A lone histidine sits among the arginines of this binding site, beside a stretch of mostly nonpolar helical surface. The site belongs to a YozE SAM-like domain-containing protein from an Anaerolineales bacterium, and the binder is a 66-residue minibinder with two helices. Every structure here is predicted, and every verdict on binding is computed from those structures rather than measured.

Target sequence: MKFKEWLLKQKERKDSVGTLARALADVDPRKFGRDSRRRKPDEHRRWARIVTRYGTMAHVQAFNQAWREFSKTQASREKTA

Starting binder sequence: QQQQFQHLSARERRIMKAILMRRMMMLRMRMMEVIRAGGGSEESMEEIEEIDDMGYEVLLMLYELQ

The predicted pose of the binder on its target:
């Protein structure tokens, strides 16, 4: 599952992750340029660039929380196989 | 190395988090100035990428401190 797909499911939350999900709902991370130092930038770095460049400090903290929850979800799925 | 913060006390983690948050704010202010002053030039594009890289490193450190 991609991070955006997971994040969009959080749009109804009333906490900082929900606020971030709504702020990023219409954002395409590929439209904000390419990382010239990495020929294949991973999904985390693409989203992090947007949040660090344009977001509030609250968004930065919410992004770290959101990514931690997303990563737990992905790890649990892999272990059940 | 990438786990450089695991040995810090709770107080030390709070202090480091505040320092890193301030650094992120400073990088953001610098980014806005570069975009406003240079807007679209190759020189400003390089500086924007450098600031993005520094911001990403700060974000990773904040993630480790969470």
């Amino acid at each position: 599952m991609k991070f955006k797909e997971w994040l969009l499911k959080q749009k109804e939350r009333k906490d900082s992750v929900g606020t971030l999900a709504r702020a990023l709902a219409d954002v395409d991370p590929r439209k904000f340029g390419r990382d010239s130092r990495r020929r294949k930038p991973d999904e985390h770095r693409r989203w992090a660039r947007i949040v660090t460049r344009y977001g509030t400090m609250a968004h930065v903290q919410a992004f770290n929380q959101a990514w931690r929850e997303f990563s737990k979800t992905q790890a649990s799925r892999e272990k059940t196989a | 190395q990438q786990q450089q913060f695991q040995h810090l006390s709770a107080r030390e983690r709070r202090i480091m988090k505040a320092i890193l948050m301030r650094r992120m704010m400073m990088l953001r202010m610098r980014m806005m100035e570069v975009i406003r002053a240079g807007g679209g030039s190759e020189e400003s594009m390089e500086e924007i990428e450098e600031i993005d890289d520094m911001g990403y490193e700060v974000l990773l450190m904040l993630y480790e401190l969470q």

At the start, the binder's first helix lays M21, M24 and M25 against the target's M57, while binder R28 hydrogen bonds to the backbone of target G55. On the second helix, D52 and D53 form salt bridges with target arginines, Y56 hydrogen bonds to the histidine, H44, and L59 and Y63 pack further along the site. Each trial makes one substitution in the parent, the best design so far, and is judged against it.

Trial 1 changes L to M at position 62, which is predicted to be tolerated, with no real gain. On the binder's second helix, L62 only grazes target V60 and N64, and methionine does much the same while also brushing Q61. Exchanging one nonpolar side chain for another at such a loose contact seems to matter little, and the parent stays.

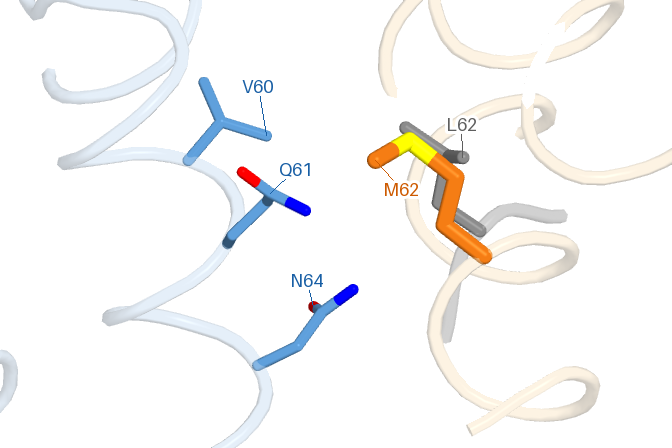
L to M at binder position 62 near target V60, Q61 and N64, with the old side chain gray, the new one orange and target residues blue. These views use one predicted model apiece and draw its polar contacts as dashes; the text goes by what most predictions agree on, which may be fewer bonds.

In trial 2, D to Q at position 53 is predicted to impair binding. The aspartate, on the second helix, forms a salt bridge with target R45. Glutamine still hydrogen bonds to that arginine but has no charge to offer it. The likely cost is the lost attraction to a strongly positive patch, which new backbone hydrogen bonds elsewhere do not repay. D53 is kept.

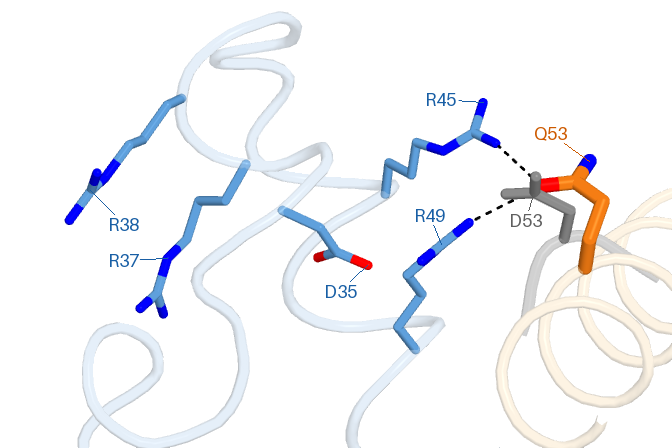
D to Q at binder position 53, with target D35, R37, R38, R45 and R49.

Trial 3 puts L to V at position 62, and the variant underperforms in silico. The shorter valine loses the light touch on target V60 and only skims N64. Valine also branches right next to the backbone, which tends to suit helices poorly and may matter more than so faint a contact. Leucine stays.

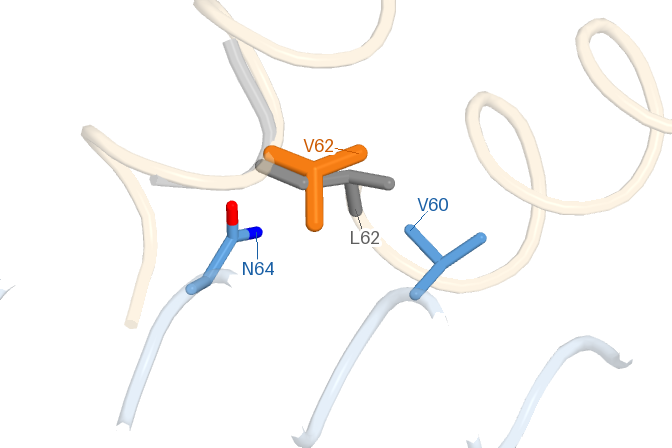
L to V at binder position 62, beside target V60 and N64.

With E to D at position 50, trial 4 gives a design that is more likely to bind, by the model. Neither acid makes a steady contact with the target from this spot on the second helix, and the charge is unchanged. Elsewhere, binder R28 gains a hydrogen bond to the backbone of target T52, but that bond also appears in trial 1 without benefit, so the contacts do not really explain the result. The D50 design becomes the parent.

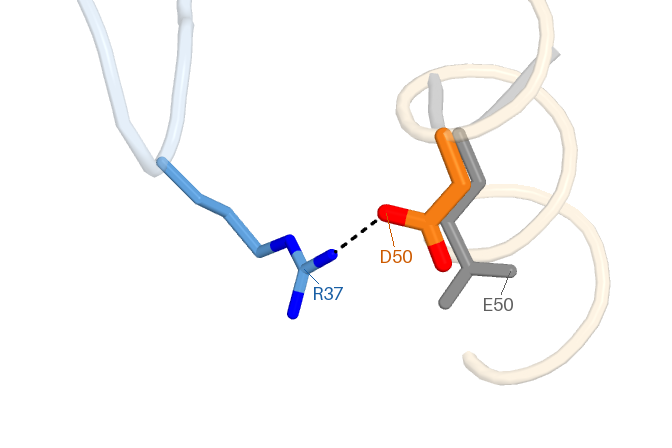
E to D at binder position 50, with target R37.

Trial 5, L to W at position 62, is predicted to be damaging. Tryptophan turns leucine's glancing contact into real packing against target M57, V60 and Q61. Meanwhile, binder L59 comes away from target T52, and binder E49 loses a hydrogen bond to the backbone of target R37. The large, rigid ring may disturb how the helix sits, and it is not kept. More contact at one position need not make a better interface.

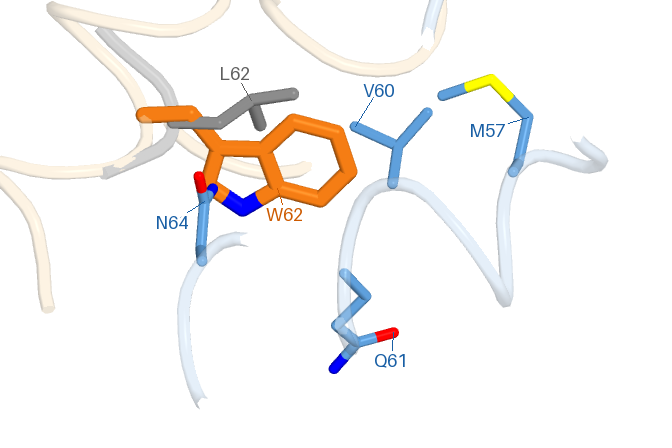
L to W at binder position 62, with target M57, V60, Q61 and N64.

For trial 6, L to S at position 62 leaves predicted binding about where it was. The small, polar serine sits in only faint contact with target M57, V60, Q61 and N64. Since most of the leucine can go without a penalty, its greasy surface probably contributes little here. The parent is unchanged.

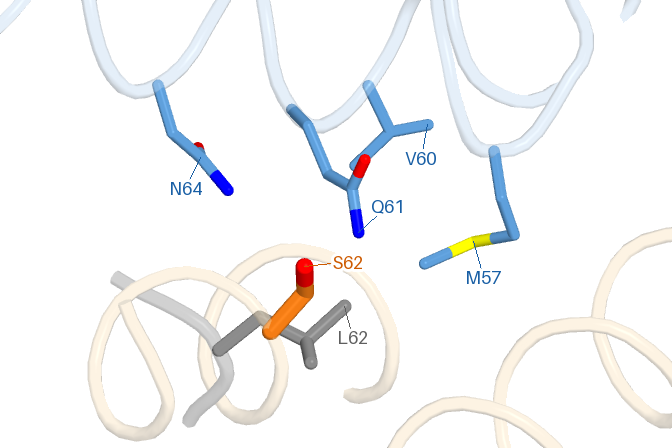
L to S at binder position 62, with target M57, V60, Q61 and N64.

Trial 7 changes Y to R at position 63 and comes out level with the parent in silico. Near the end of the second helix, the tyrosine packs against target N64 and R68 and makes a backbone hydrogen bond with R68. Arginine keeps only the packing on N64, as might be expected of a positive side chain facing another. The ring's contact with R68 appears dispensable, but arginine brings no advantage and is not adopted.

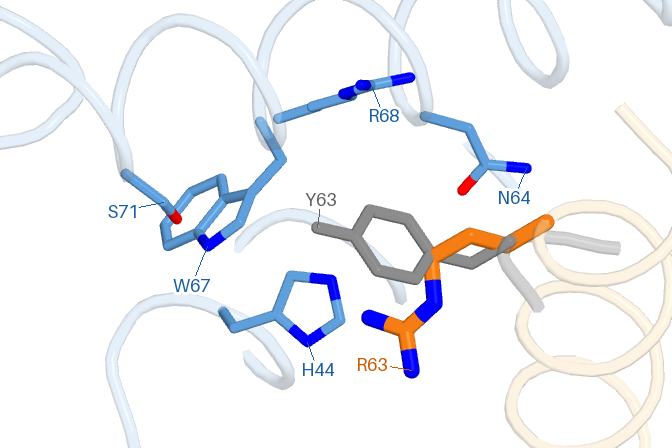
Y to R at binder position 63, with target H44, N64, W67, R68 and S71.

In trial 8, L to F at position 62 makes the design less likely to bind, by the model. Like leucine, phenylalanine scarcely reaches target V60 and N64. Binder L59 gains packing on target V60, while binder M21 loses target Q61. These shifts give no clear cause, but both aromatic rings tried here fare poorly, as does valine, whereas methionine and serine pass. The position may dislike rigid bulk or branching beside the backbone, and L62 remains.

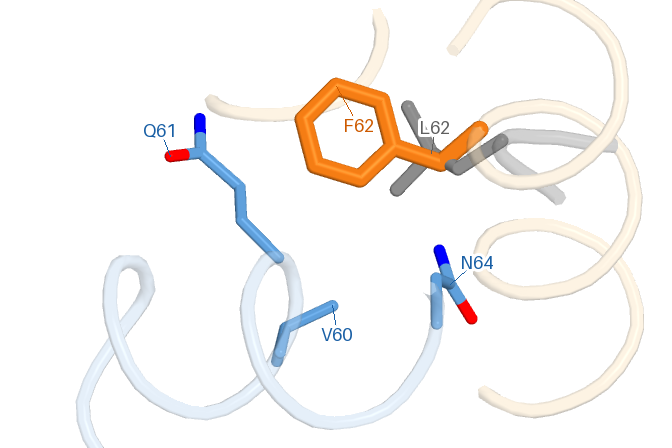
L to F at binder position 62, near target V60, Q61 and N64.

Trial 9 makes M to F at position 21, which is predicted to improve binding. On the first helix, the methionine packs against target M57 and Q61; the phenylalanine keeps M57 and trades Q61 for T56. Its neighbors adjust too: binder M24 moves from target M57 to V60, and binder R28 adds hydrogen bonds to the backbone of target V51 and R53. A flat ring is a good partner for a methionine side chain, and it plausibly seats this helix so that R28 meets the target backbone more fully. F21 is carried forward.

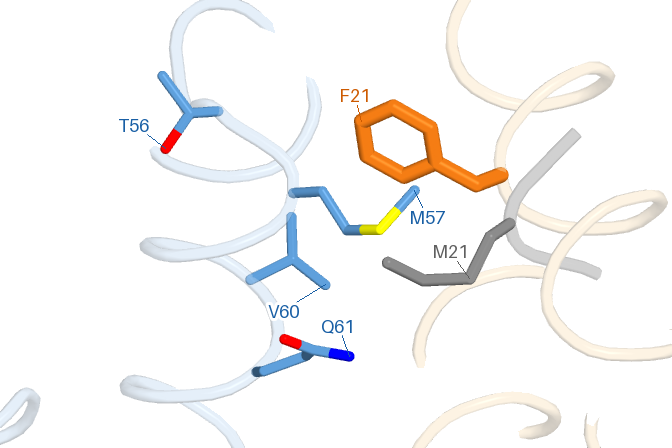
M to F at binder position 21, with target T56, M57, V60 and Q61.

In trial 10, the design with Y to D at position 63 outperforms its parent in silico. Aspartate keeps the packing on target N64 and replaces tyrosine's contacts with R68 by a salt bridge. Binder L59 also gains packing and a backbone hydrogen bond with N64. Because arginine at position 63 brought no gain, the benefit probably comes from the negative charge rather than from simply removing the ring. The parent now carries D50, F21 and D63.

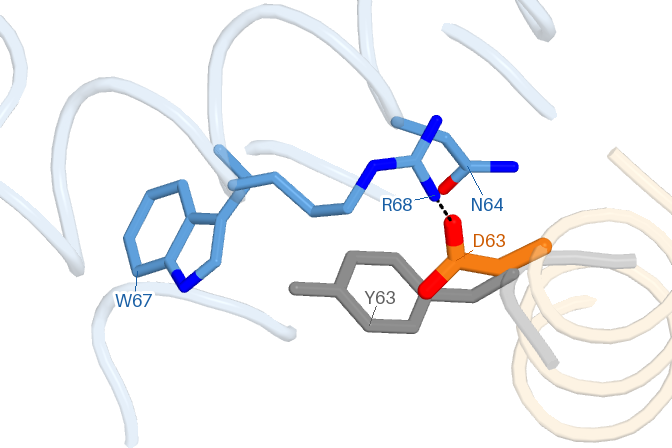
Y to D at binder position 63, with target N64, W67 and R68.

Trial 11, Q to D at position 4, makes no appreciable difference to predicted binding. The residue lies in the loop at the start of the binder, and neither side chain has a lasting contact with the target. Negative charge with no partner in reach seems to earn nothing, so Q4 stays.

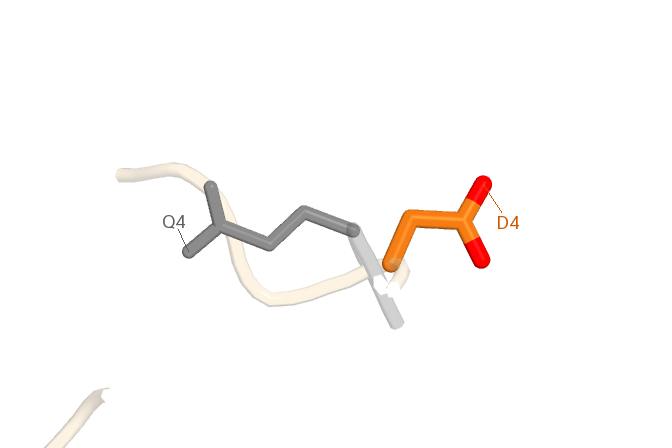
Q to D at binder position 4, with no target residue close enough to draw.

The substitution in trial 12, M to E at position 54, is predicted to be neutral. Although it adjoins binder D53 on the second helix, this position makes no steady target contact with either residue. Neighbors in a helix point about a hundred degrees apart, so being next to a salt bridge does not mean sharing in it. Binder E49 loses its packing on target R34 at no evident cost, and the parent is retained.

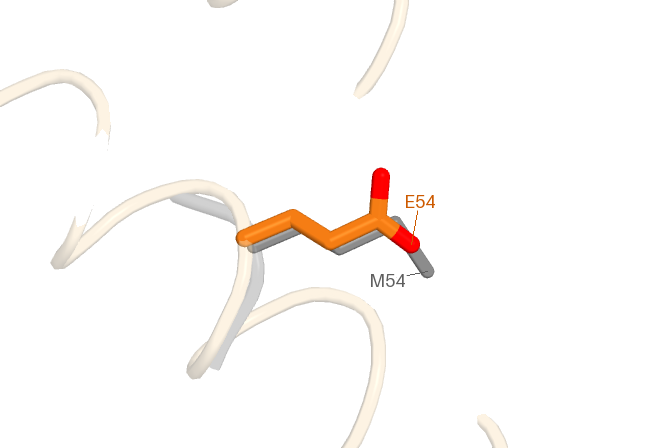
M to E at binder position 54, with no target residue near enough to show.

Trial 13 swaps M to K at position 16, and the design is about as likely to bind as before, by the model. This first-helix position stays clear of the target with either side chain, which may be why an added positive charge does no harm. A salt bridge appears elsewhere, between binder E46 and target R37, without changing the verdict. The lysine is not taken forward.

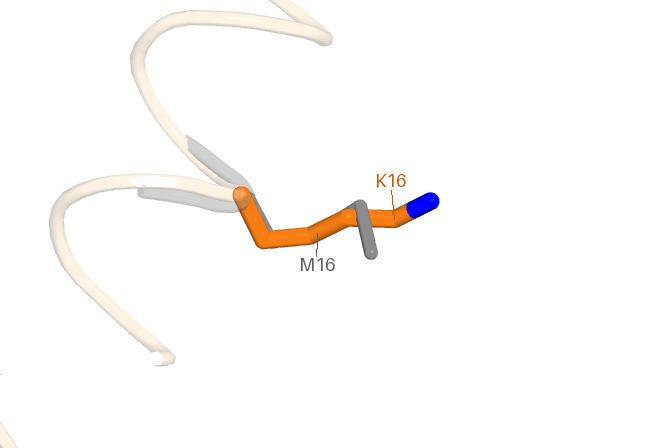
M to K at binder position 16, with no target residue within drawing range.

In trial 14, M to Q at position 24 is predicted to impair binding. The methionine reaches from the first helix to pack on target T52 and V60. Glutamine holds on to T52 and even hydrogen bonds to its backbone, but gives up V60. Binder F21 also loses target T56, and binder R28 loses its bond to the backbone of target V51. A polar amide seems a poor replacement in this nonpolar patch, loosening the contacts around it, and M24 is kept.

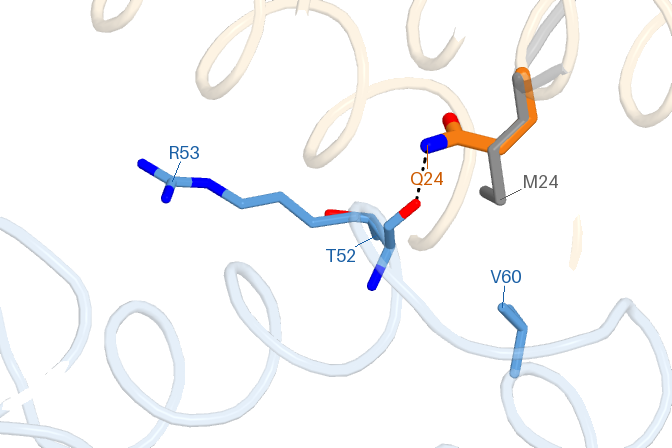
M to Q at binder position 24, with target T52, R53 and V60.

Trial 15, I to M at position 19, is predicted to be tolerated and no more. Neither side chain engages the target from this part of the first helix, and the rest of the interface is undisturbed. The parent keeps its isoleucine.

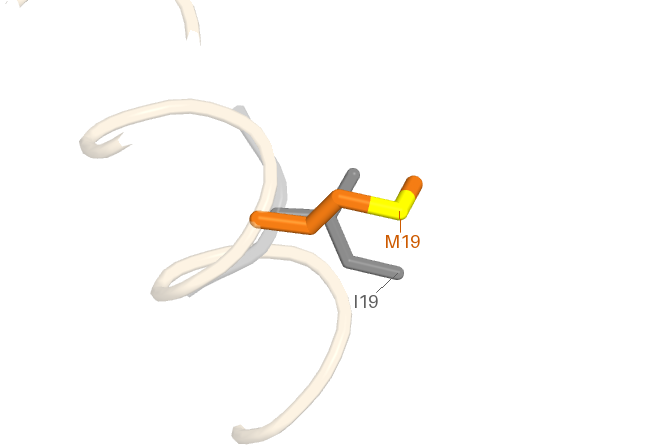
I to M at binder position 19, with no target residue close enough to appear.

With Y to E at position 56, trial 16 roughly matches the parent in silico. The tyrosine, midway along the second helix, hydrogen bonds to target H44 and packs on H44, R45 and A48. Glutamate preserves the hydrogen bond and the packing on H44 and R45, and adds a salt bridge to target R39. However, it lands near the like charge of target D42, and both it and binder L59 are left without contact to A48. The gains and losses appear to cancel, so Y56 stays.

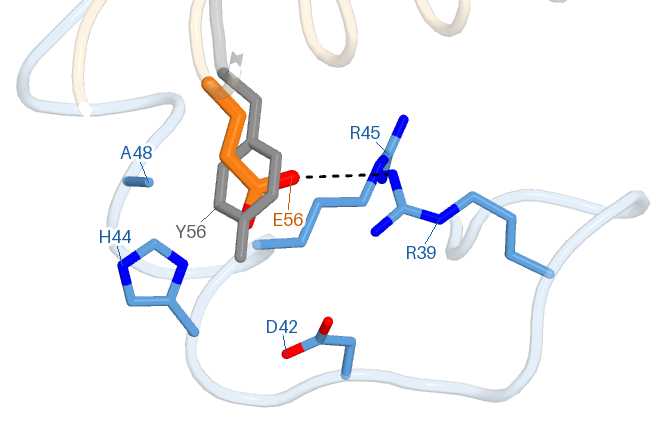
Y to E at binder position 56, with target R39, D42, H44, R45 and A48.

In trial 17, M to L at position 31 has no clear effect on predicted binding. Both residues pack from the first helix against target R53. An arginine has a hydrocarbon stem below its charged tip, and either nonpolar side chain can presumably rest against it. The parent is unchanged.

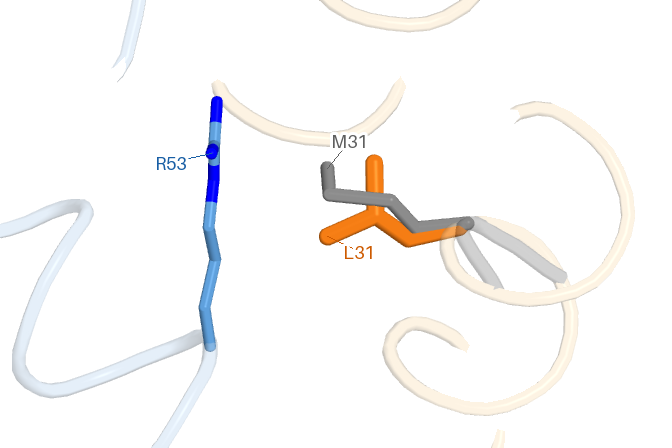
M to L at binder position 31, beside target R53.

Trial 18 makes D to E at position 63, a substitution predicted to be tolerated without further benefit. The longer acid retains the packing on target N64 and the salt bridge to R68, and adds a backbone hydrogen bond with R68. That both acids do equally well suggests that charge matters more here than exact reach. D63 remains.

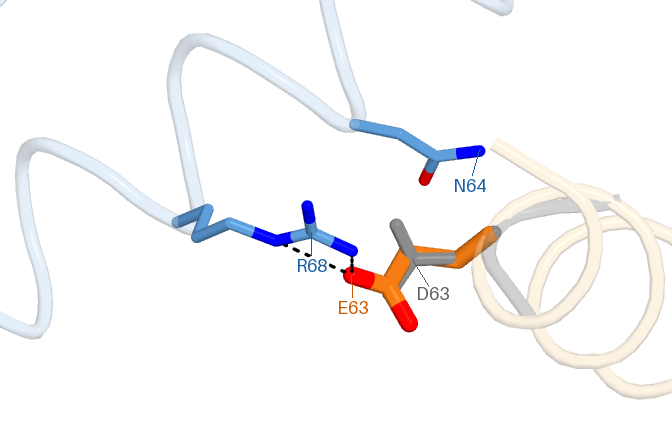
D to E at binder position 63, with target N64 and R68.

In trial 19, E to R at position 46 leaves the design neither more nor less likely to bind, by the model. The glutamate, early in the second helix, only brushes target R34 and R38, while the arginine sits near the like charge of target R37. Repulsion might be expected, but flexible side chains at the rim of an interface can probably accommodate it. The substitution is not adopted.

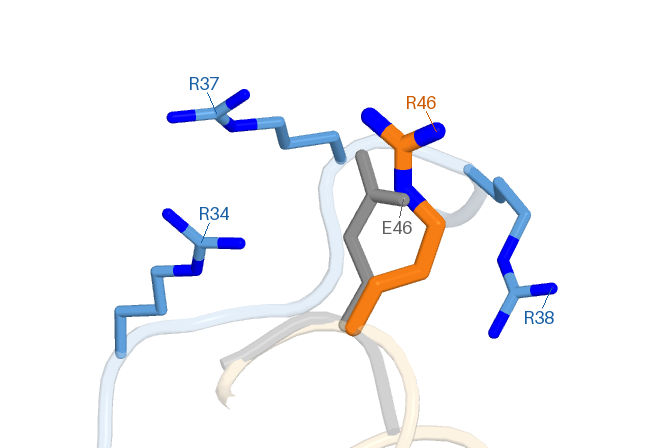
E to R at binder position 46, with target R34, R37 and R38.

The best design overall is the one from trial 10, combining E to D at position 50, M to F at position 21 and Y to D at position 63. It is predicted to bind far better than the starting design, and its interface is modelled with confidence.

Final binder sequence: QQQQFQHLSARERRIMKAILFRRMMMLRMRMMEVIRAGGGSEESMEEIEDIDDMGYEVLLMLDELQ

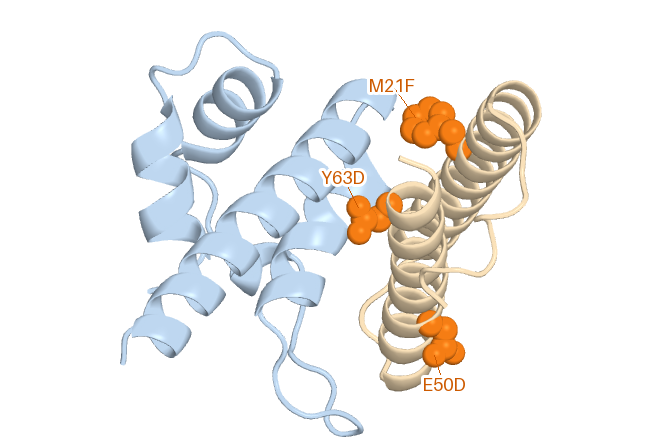
The whole final complex, with the target pale blue, the binder pale orange and the side chains that differ from the start as orange spheres.

For this target, the predictions favor a nonpolar center flanked by well-placed acids. On the binder's first helix, they favor phenylalanine at position 21 against target T56 and M57, and a nonpolar methionine at 24 against T52 and V60. Either methionine or leucine serves at 31. Binder R28 hydrogen bonds to the target backbone at V51, T52, R53 and G55, and binder L59 packs on target A48, T52, V60, F63 and N64; both look central, although neither was substituted.

Along the second helix, the predictions favor negative charge where it meets an arginine directly: aspartate at 53 for target R39 and R45, and either acid at 63 for target R68. The untested binder residues E42, E49 and D52 follow the same pattern, pairing with target R34, R37 and R53. Position 56 accepts tyrosine or glutamate, both of which hydrogen bond to target H44, and aspartate is preferred to glutamate at 50 for reasons the contacts leave unclear. The changes to avoid, by the model, are neutralizing position 53, putting a polar amide at 24, and placing valine or an aromatic ring at 62. Extra acids that reach no partner on the target are predicted to add nothing.